# An antibody Fv against Streptomyces Sle1_107

The surface this antibody covers on Sle1_107, a Streptomyces protein, has two parts. One is a stretch of strand with a short helical turn at its end, met mainly by CDR-H2 and the neighboring VH framework. The other is a loop of mixed polar and hydrophobic residues, met mainly by CDR-L1 and CDR-L3. All structures and outcomes here come from computer prediction, and none has been measured in the laboratory.

Target sequence: MARFQIVTTDDQAHTEGEPSFAFQSLGHDSVRLTTYDHDGDYVVLRYEHGLELSIPEHRIKHIATTPAA

Starting design: VH: QVQLQESGPGLVKPSETLSLTCAVSGYSMNSGIAYGWIRQPPGKGLEWIGSIEVDGVRLYNPSLKSRVTISVDTSKNQFSLKLSSVTAADTAVYYCAGLDISYRDVDNWGQGTLVTVSS VL: QSVLTQPPSVSAAPGQKVTISCSGSSSIMSRLNISWYQQLPGTAPKKLIYDNSKRASGIPDRFSGSKSGTSATLGITGLQTGDEADYYCGTVSIASAAVFGGGTKLEIK

Predicted structure:
């Protein structure tokens, strides 16, 4: 059950709980997006194992949230 | 073709912030390349610090993430590194780099700049 | 420490050949391409091999690369004293996270 989805201005979506394969070179075959934070001019996507991806706020189209089921 | 050149102070005091800039020349920064910082302590191997794309999306080495800020300024064809709260363990040659996302390699390296952390 | 493992050193005489191995987990080696970098003493690394087996521009064909199973290999034939350097394997993920092996020192004796 996804609690949030972050959509960037290029229409890419980052959904809570979705696996990411972007960190394999760091020894993590697949990690899930767990939470996000606002940090200055950035939205920080936080994955399992302390992995992070930071997106500038001006590149965020919207953040959709749904209540936990 | 693409040329990368590091600049910044070669000596930094403990607890202060290491600050470097990389100038990109040859052609404009583009979205097919990520721009990164890689360091090498004297006599040791290569350690990736972090990368940034021209749209500002960035990723840091988890071991350093709390101390690292990488920024890009496409109007100046530059990207930068700030590493806060430095210690002697941060003494290293710092390379800026162009990372090819399609071939998944480090396509271009700067010549490197030694940063010494010493009181 | 590194997810890519290299021997710390190899040595050979001029004119001979040498191979340098780079080992990683099956997940890394099955999904990511391996590149090789030469670092001559006192210089920045330079790309030798990319996409597992393609030579970078200007690299002579006595340098070769391959990947099989959980291992990648850099081969150097016709060794010259100018080949004495540190050699790193590495890979870059889609998110632009890079990792390197620990490096292999090639000594020409």
């Amino acid at each position: 059950m996804a609690r949030f989805q972050i959509v960037t201005t290029d229409d890419q979506a980052h959904t809570e709980g979705e696996p990411s394969f972007a960190f394999q070179s760091l020894g993590h075959d697949s990690v899930r997006l767990t939470t996000y934070d606002h940090d200055g001019d950035y939205v920080v996507l936080r994955y399992e194992h302390g992995l992070e991806l930071s997106i500038p706020e001006h590149r965020i189209k919207h953040i959709a949230t749904t209540p936990a089921a | 073709q693409v040329q990368l050149q590091e600049s910044g102070p070669g000596l930094v005091k403990p607890s202060e912030t290491l600050s470097l800039t990389c100038a990109v020349s040859g052609y404009s920064m583009n979205s097919g390349i990520a721009y990164g910082w890689i360091r090498q302590p004297p006599g040791k191997g290569l350690e990736w610090i972090g990368s940034i794309e021209v749209d500002g999306v960035r990723l840091y080495n988890p071991s350093l993430k709390s101390r690292v800020t990488i920024s890009v300024d496409t109007s100046k064809n530059q990207f930068s590194l700030k590493l806060s709260s430095v210690t002697a363990a941060d003494t290293a040659v710092y390379y800026c780099a162009g990372l090819d996302i399609s071939y998944r390699d480090v396509d271009n390296w700067g010549q490197g700049t030694l940063v010494t952390v010493s009181s | 420490q590194s997810v890519l493992t290299q021997p710390p050193s190899v040595s050979a005489a001029p004119g001979q050949k040498v191979t340098i191995s780079c080992s990683g987990s099956s997940s890394i080696m099955s999904r990511l391409n391996i590149s090789w970098y030469q670092q001559l003493p006192g210089t920045a690394p330079k790309k030798l091999i990319y996409d597992n087996s393609k030579r970078a521009s200007g690299i002579p064909d006595r340098f070769s690369g391959s990947k099989s199973g959980t291992s990648a290999t850099l081969g150097i034939t016709g060794l010259q004293t100018g080949d004495e350097a540190d050699y790193y394997c590495g890979t870059v993920s889609i998110a632009s996270a890079a990792v390197f092996g620990g490096g292999t020192k090639l000594e020409i004796k």

Numbering is sequential along each chain. Antibody residues carry VH or VL, and residues without a prefix belong to the target. Each mutant is made from, and compared with, the best design so far, called the template.

## VH Leu59Pro and VL Ala98Phe

What happens when VH Leu59Pro is combined with VL Ala98Phe?

The mutant ranks far worse. In the template, VH Leu59 rests against the hydrophobic Phe23 and Leu53, while VL Ala98 only grazes Ser25 and Leu26. The mutant cannot be placed on the target reliably. Proline could distort the CDR-H2 backbone and phenylalanine could crowd the target loop, but their effects cannot be separated.

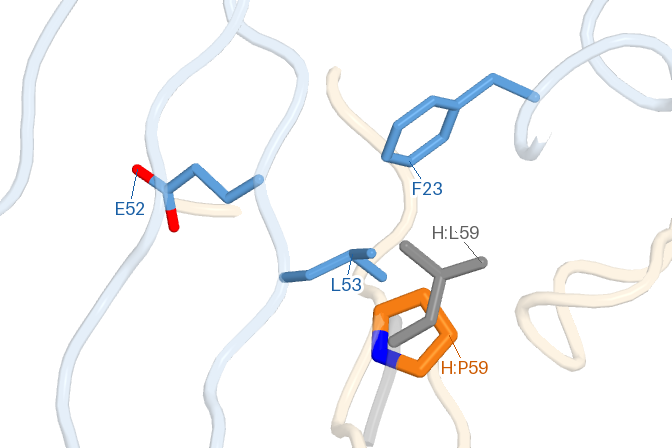
VH Leu59Pro beside Phe23, Glu52 and Leu53, with the old side chain gray, the new one orange and the target's residues blue. Only one of the repeated predictions is pictured each time, with dashes for its possible hydrogen bonds; only those that persist from model to model count as bonds in the text.

## VH Gly56Asp and VL Ser27Thr

How does the design fare with VH Gly56Asp and VL Ser27Thr?

It ranks about the same. Glycine at VH 56 hardly reaches the target, whereas aspartate hydrogen-bonds to Tyr42 and lies against Pro56. VL Thr27 meets Asp29 as serine does. Elsewhere, VL Ala95 gains contacts with Ala22 and Phe23, but VH Leu59 loses Leu53 and VH Pro62 loses Leu26. These shifts may cancel out, and the template stays.

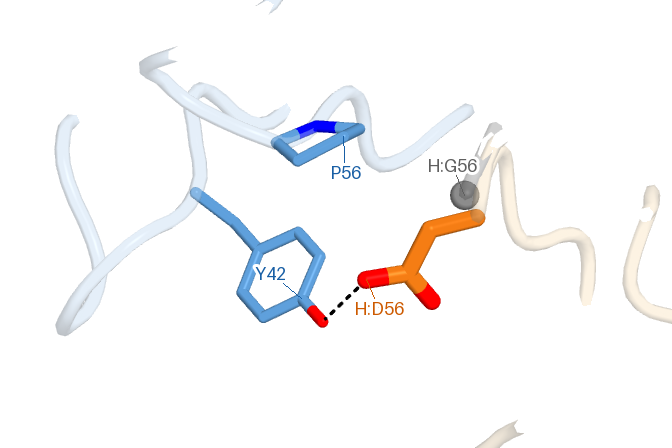
VH Gly56Asp with the target's Tyr42 and Pro56.

## VH Leu59Arg and VL Val99Ile

What comes of pairing VH Leu59Arg with VL Val99Ile?

The pair is expected to give a much weaker binder, and its position on the target is uncertain. Arginine brings a long, charged side chain to the place where leucine meets Phe23 and Leu53, a plausible mismatch. Isoleucine also adds bulk where VL Val99 touches Ser25, so either mutation could be responsible.

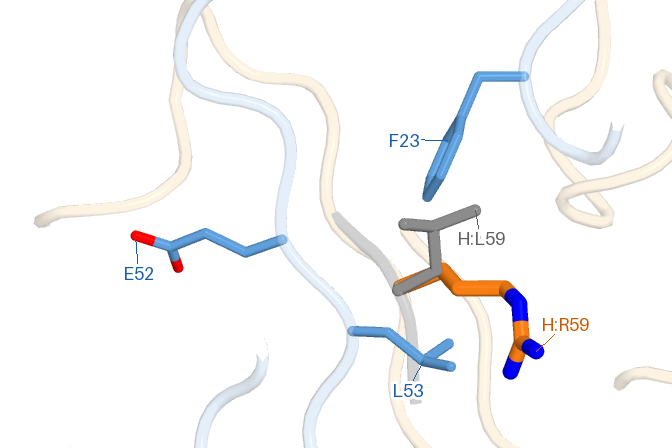
VH Leu59Arg, laid onto the earlier design's pose, with Phe23, Glu52 and Leu53.

## VH Asp55Glu and VL Ser93Trp

Where do VH Asp55Glu and VL Ser93Trp leave the design?

It ranks far below the template. VH Asp55 lies against Arg59, and VL Ser93 hydrogen-bonds to the backbone of Ala22, but no dependable complex emerges once both are replaced. Glutamate keeps the negative charge, whereas tryptophan swaps a small hydroxyl for a large ring system. That makes tryptophan the likelier cause, though it is not tested alone.

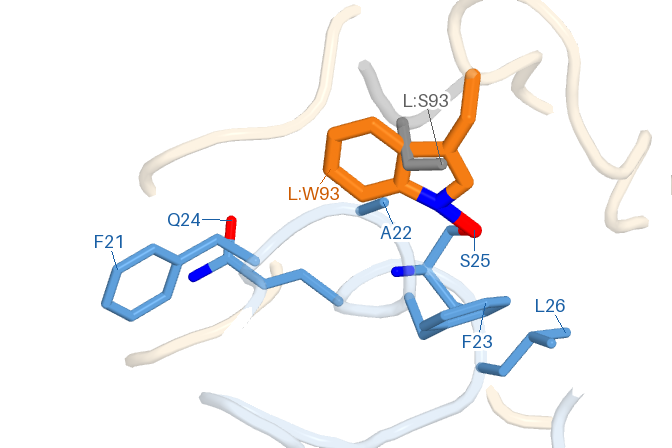
VL Ser93Trp and the target loop from Phe21 to Leu26.

## VH Val106Ile and VL Leu32Ile

What is the effect of VH Val106Ile together with VL Leu32Ile?

The ranking hardly moves. VH 106, in CDR-H3, has no lasting target contact with either side chain. VL Ile32 keeps leucine's contact with Gln24 but gives up Ser25. VL Val3 and VL Ile28 pick up contacts along the target loop, while VH Leu59 loses Leu53 and VL Ser27 loses Asp29. The interface seems to rearrange without net gain, and neither mutation is kept.

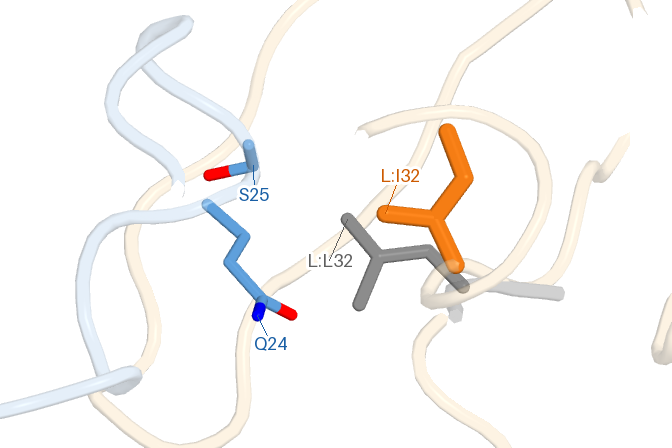
VL Leu32Ile next to Gln24 and Ser25.

## VH Gly56Ile and VH Arg58Glu

How does CDR-H2 respond to VH Gly56Ile and VH Arg58Glu?

This mutant ranks worse. In the template, VH Arg58 hydrogen-bonds to Tyr42, lies against it and Ser54, and pairs backbone to backbone with Ser54. The mutant has no trustworthy placement. Reversing this charge could be costly, as could replacing a flexible glycine with a branched side chain.

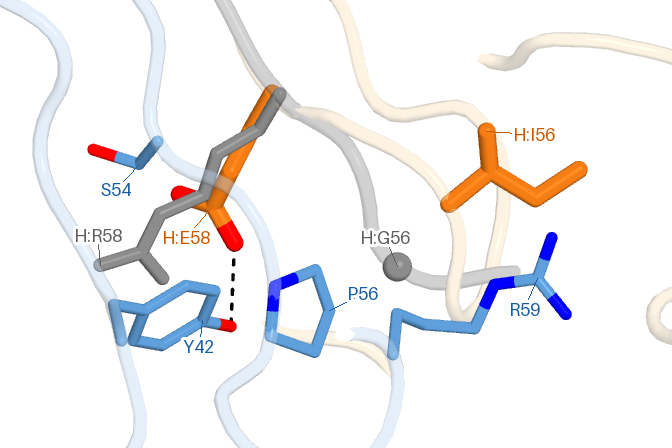
VH Arg58Glu and VH Gly56Ile with Tyr42, Ser54, Pro56 and Arg59.

## VL Ala95Ser

What does VL Ala95Ser do on its own?

It leaves the ranking essentially unchanged. Serine preserves alanine's contact with Ala22 and adds a hydrogen bond to that residue's backbone. The new bond may only repay the cost of taking a hydroxyl out of water. The template keeps alanine.

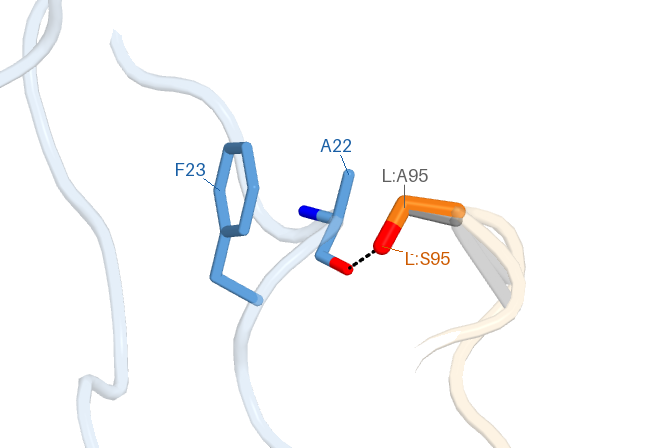
VL Ala95Ser beside Ala22 and Phe23.

## VH Gly56Thr

How does VH Gly56Thr compare with the template?

It is expected to be a weaker binder. Glycine only skims Tyr42, Ser54 and Pro56, yet with threonine the binding arrangement becomes uncertain. Threonine and isoleucine both branch at the beta carbon, while the aspartate tolerated earlier does not. This suggests that branching close to the backbone suits this part of CDR-H2 poorly.

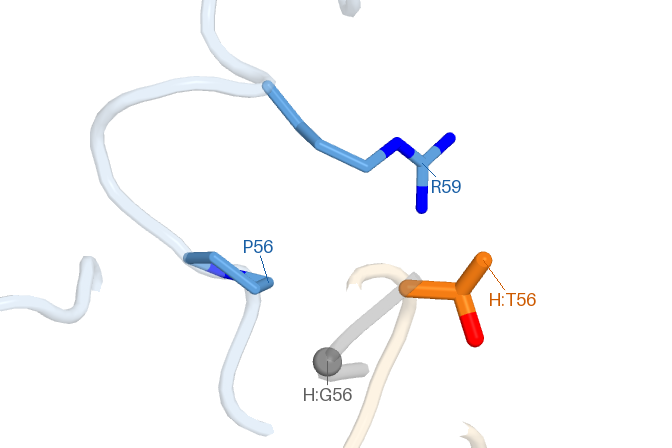
VH Gly56Thr near the target's Pro56 and Arg59.

## VL Val99Gln

What follows from VL Val99Gln?

The mutant ranks better and becomes the template. Valine touches Ser25 but has no polar group on its side chain. Glutamine keeps the contact and adds a hydrogen bond to the Ser25 backbone. Satisfying an exposed backbone group on the target loop is a likely source of the gain.

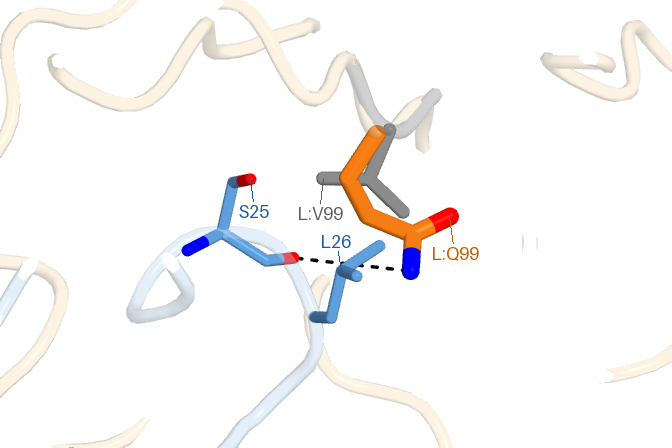
VL Val99Gln with Ser25 and Leu26.

## VL Thr91His

What happens with VL Thr91His, also in CDR-L3?

A much weaker binder is expected. Threonine sits against Ser25, and with histidine the antibody has no reliable position on the target. Several VL residues gather around Ser25, so there is probably too little room for an imidazole ring. Threonine stays.

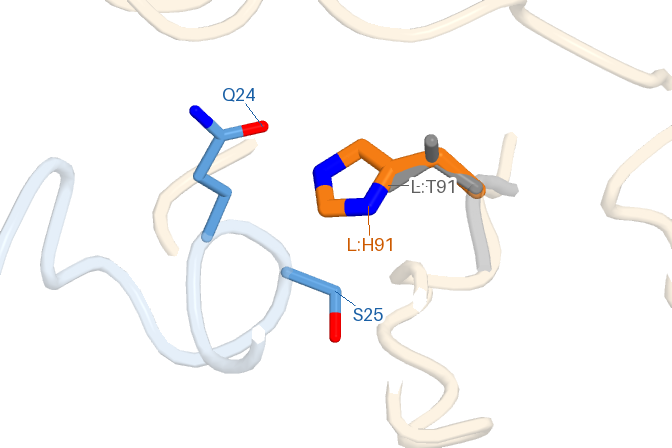
VL Thr91His beside Gln24 and Ser25.

## VH Asp55Met and VL Gln99Ser

How do VH Asp55Met and VL Gln99Ser perform together?

They rank about level with the template and are not adopted. In the current template, VH Asp55 forms a salt bridge with Arg59. Methionine loses that bridge but still lies against Arg59 and hydrogen-bonds to it through its own backbone. VL Ser99 makes the same kind of bond to the Ser25 backbone as glutamine. Unless opposing effects cancel, the salt bridge seems dispensable and either polar residue serves at VL 99.

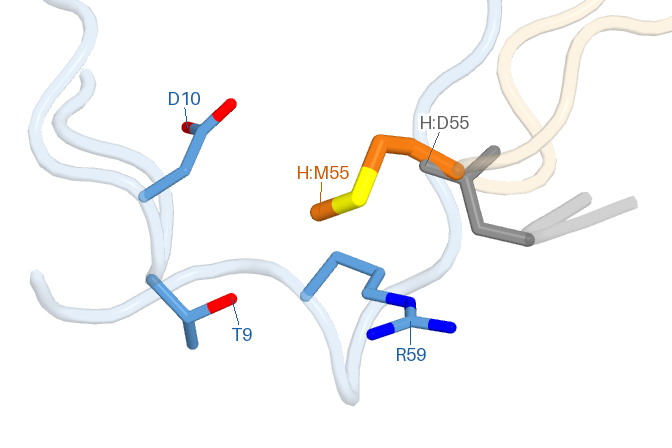
VH Asp55Met with Thr9, Asp10 and Arg59.

## VH Arg58Tyr

What is the result of VH Arg58Tyr?

It ranks far worse. Tyrosine keeps the contacts with Tyr42 and Ser54, including the backbone pairing, and trades arginine's hydrogen bond to Tyr42 for one to Ser54. Elsewhere, VH Asp55 loses touch with Arg59, and VH Lys65 moves away from the like-charged Arg46. The rigid ring may shift CDR-H2, but these changes do not clearly explain so large a drop.

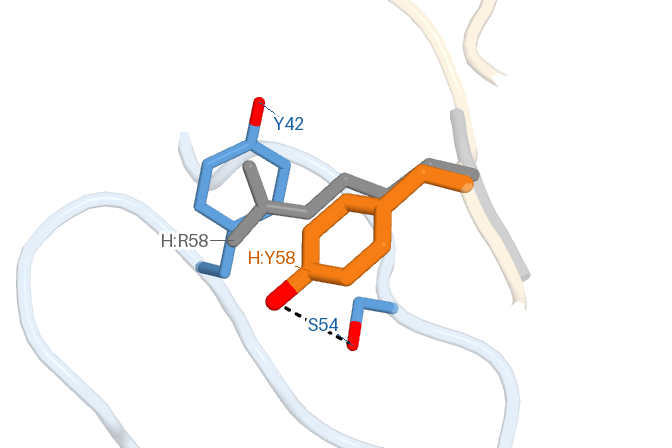
VH Arg58Tyr with Tyr42 and Ser54.

## VL Arg31Asn

How does VL Arg31Asn, in CDR-L1, affect the design?

The mutant is expected to be a stronger binder, and it is carried forward. VL Arg31 lies against Phe21 and Gln24 in the template, though its starting salt bridge with Asp29 is no longer present. Asparagine only brushes Gln24, and VH Val57 loses contact with Ile55. Fewer contacts do not explain a gain. Possibly a long, charged side chain without a partner costs more than it contributes.

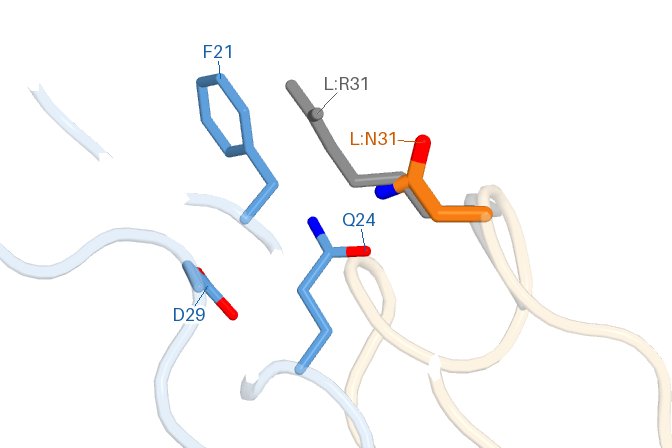
VL Arg31Asn with Phe21, Gln24 and Asp29.

## VH Glu53Asp and VH Leu99Ile

What do VH Glu53Asp and VH Leu99Ile bring?

The design ranks better, and both mutations enter the template. Neither position holds a steady target contact before or after, and the only interface change is that VL Ile94 loses Ala22. The effect may be indirect, through the shape of CDR-H2 or CDR-H3, and neither mutation can be credited alone.

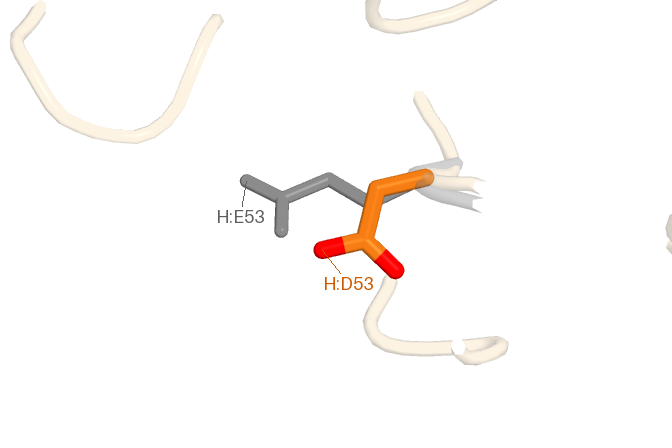
VH Glu53Asp, with no target residue close enough to be drawn.

## VH Arg58Leu

Where does VH Arg58Leu rank?

It ranks about the same, so the template is unchanged. Leucine keeps the contact with Tyr42 and the backbone pairing with Ser54, but loses the hydrogen bond to Tyr42 and the other contact with Ser54. VH Asp55 also comes near the like-charged Asp10. Arginine's charge and hydrogen bond thus appear optional, and their loss is unlikely to be why tyrosine fares so poorly.

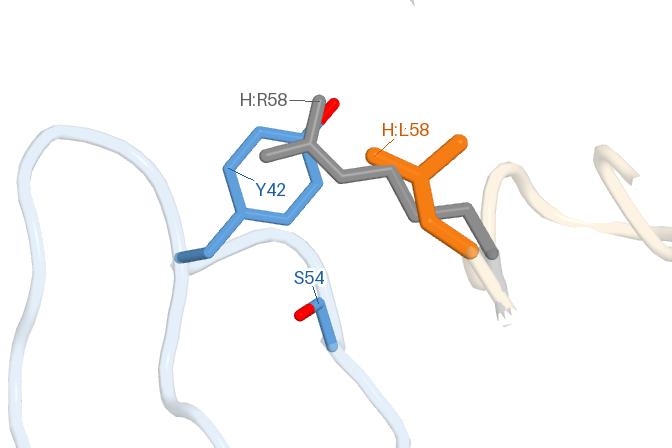
VH Arg58Leu with Tyr42 and Ser54.

## VH Arg58Leu and VH Leu59Ser

What happens when VH Arg58Leu is joined by VH Leu59Ser?

This mutant ranks better and replaces the template. VH Leu58 lies against both Tyr42 and Ser54 and keeps the backbone pairing. VH Ser59 gives up leucine's contacts with Phe23 and Leu53, only grazing Glu52 and Leu53. Meanwhile, VH Lys65 gains contact with Gly50, VL Asn31 with Gln24 and VL Ser93 with Phe23.

Since VH Arg58Leu alone is neutral, serine makes the difference, at least beside this leucine. A smaller side chain may let both chains settle closer to the target.

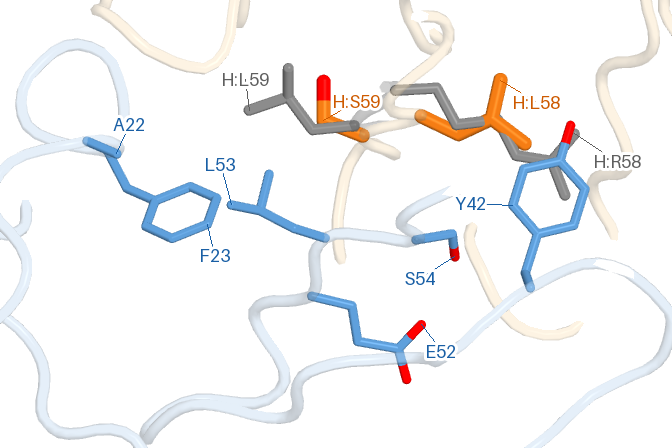
VH Arg58Leu and VH Leu59Ser with Ala22, Phe23, Tyr42, Glu52, Leu53 and Ser54.

## The final design

That last mutant is the best overall. It carries VH Glu53Asp, VH Arg58Leu, VH Leu59Ser, VH Leu99Ile, VL Arg31Asn and VL Val99Gln. It ranks far better than the starting design, and its interface is predicted with confidence.

Final sequence: VH: QVQLQESGPGLVKPSETLSLTCAVSGYSMNSGIAYGWIRQPPGKGLEWIGSIDVDGVLSYNPSLKSRVTISVDTSKNQFSLKLSSVTAADTAVYYCAGIDISYRDVDNWGQGTLVTVSS VL: QSVLTQPPSVSAAPGQKVTISCSGSSSIMSNLNISWYQQLPGTAPKKLIYDNSKRASGIPDRFSGSKSGTSATLGITGLQTGDEADYYCGTVSIASAAQFGGGTKLEIK

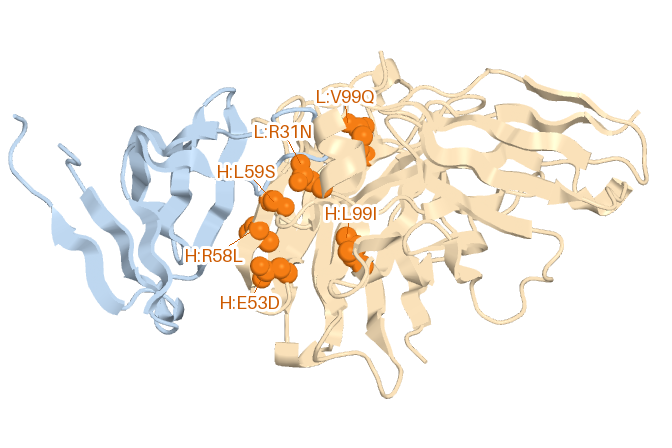
The whole final complex, with the target pale blue, the binder pale orange and the side chains that differ from the start as orange spheres.

## What this target wants from a binder

Along the strand, the predictions favor backbone pairing between VH 58 and Ser54, with leucine or arginine against Tyr42 and a small serine at VH 59 beside the leucine. VH Val57 covers Leu53 and Ile55, VH Lys65 forms a salt bridge with Glu52, and VH Asp55 meets Arg59. Framework residues VH Trp48 and VH Pro62 touch Leu26 and Leu51, respectively. Of these, VH 48, 57, 62 and 65 are never varied, so their roles rest on contacts alone.

On the loop from Ala22 to Asp29, the predictions favor compact or polar side chains and hydrogen bonds to the target backbone. That means threonine at VL 91, serine at VL 93, alanine or serine at VL 95, a donor such as glutamine at VL 99, and asparagine over arginine at VL 31.

They disfavor tyrosine at VH 58, histidine at VL 91 and beta-branching at VH 56. Large rings at VL 93 or VL 98, proline or arginine at VH 59, and glutamate at VH 58 are also suspect, though each appears only alongside another mutation.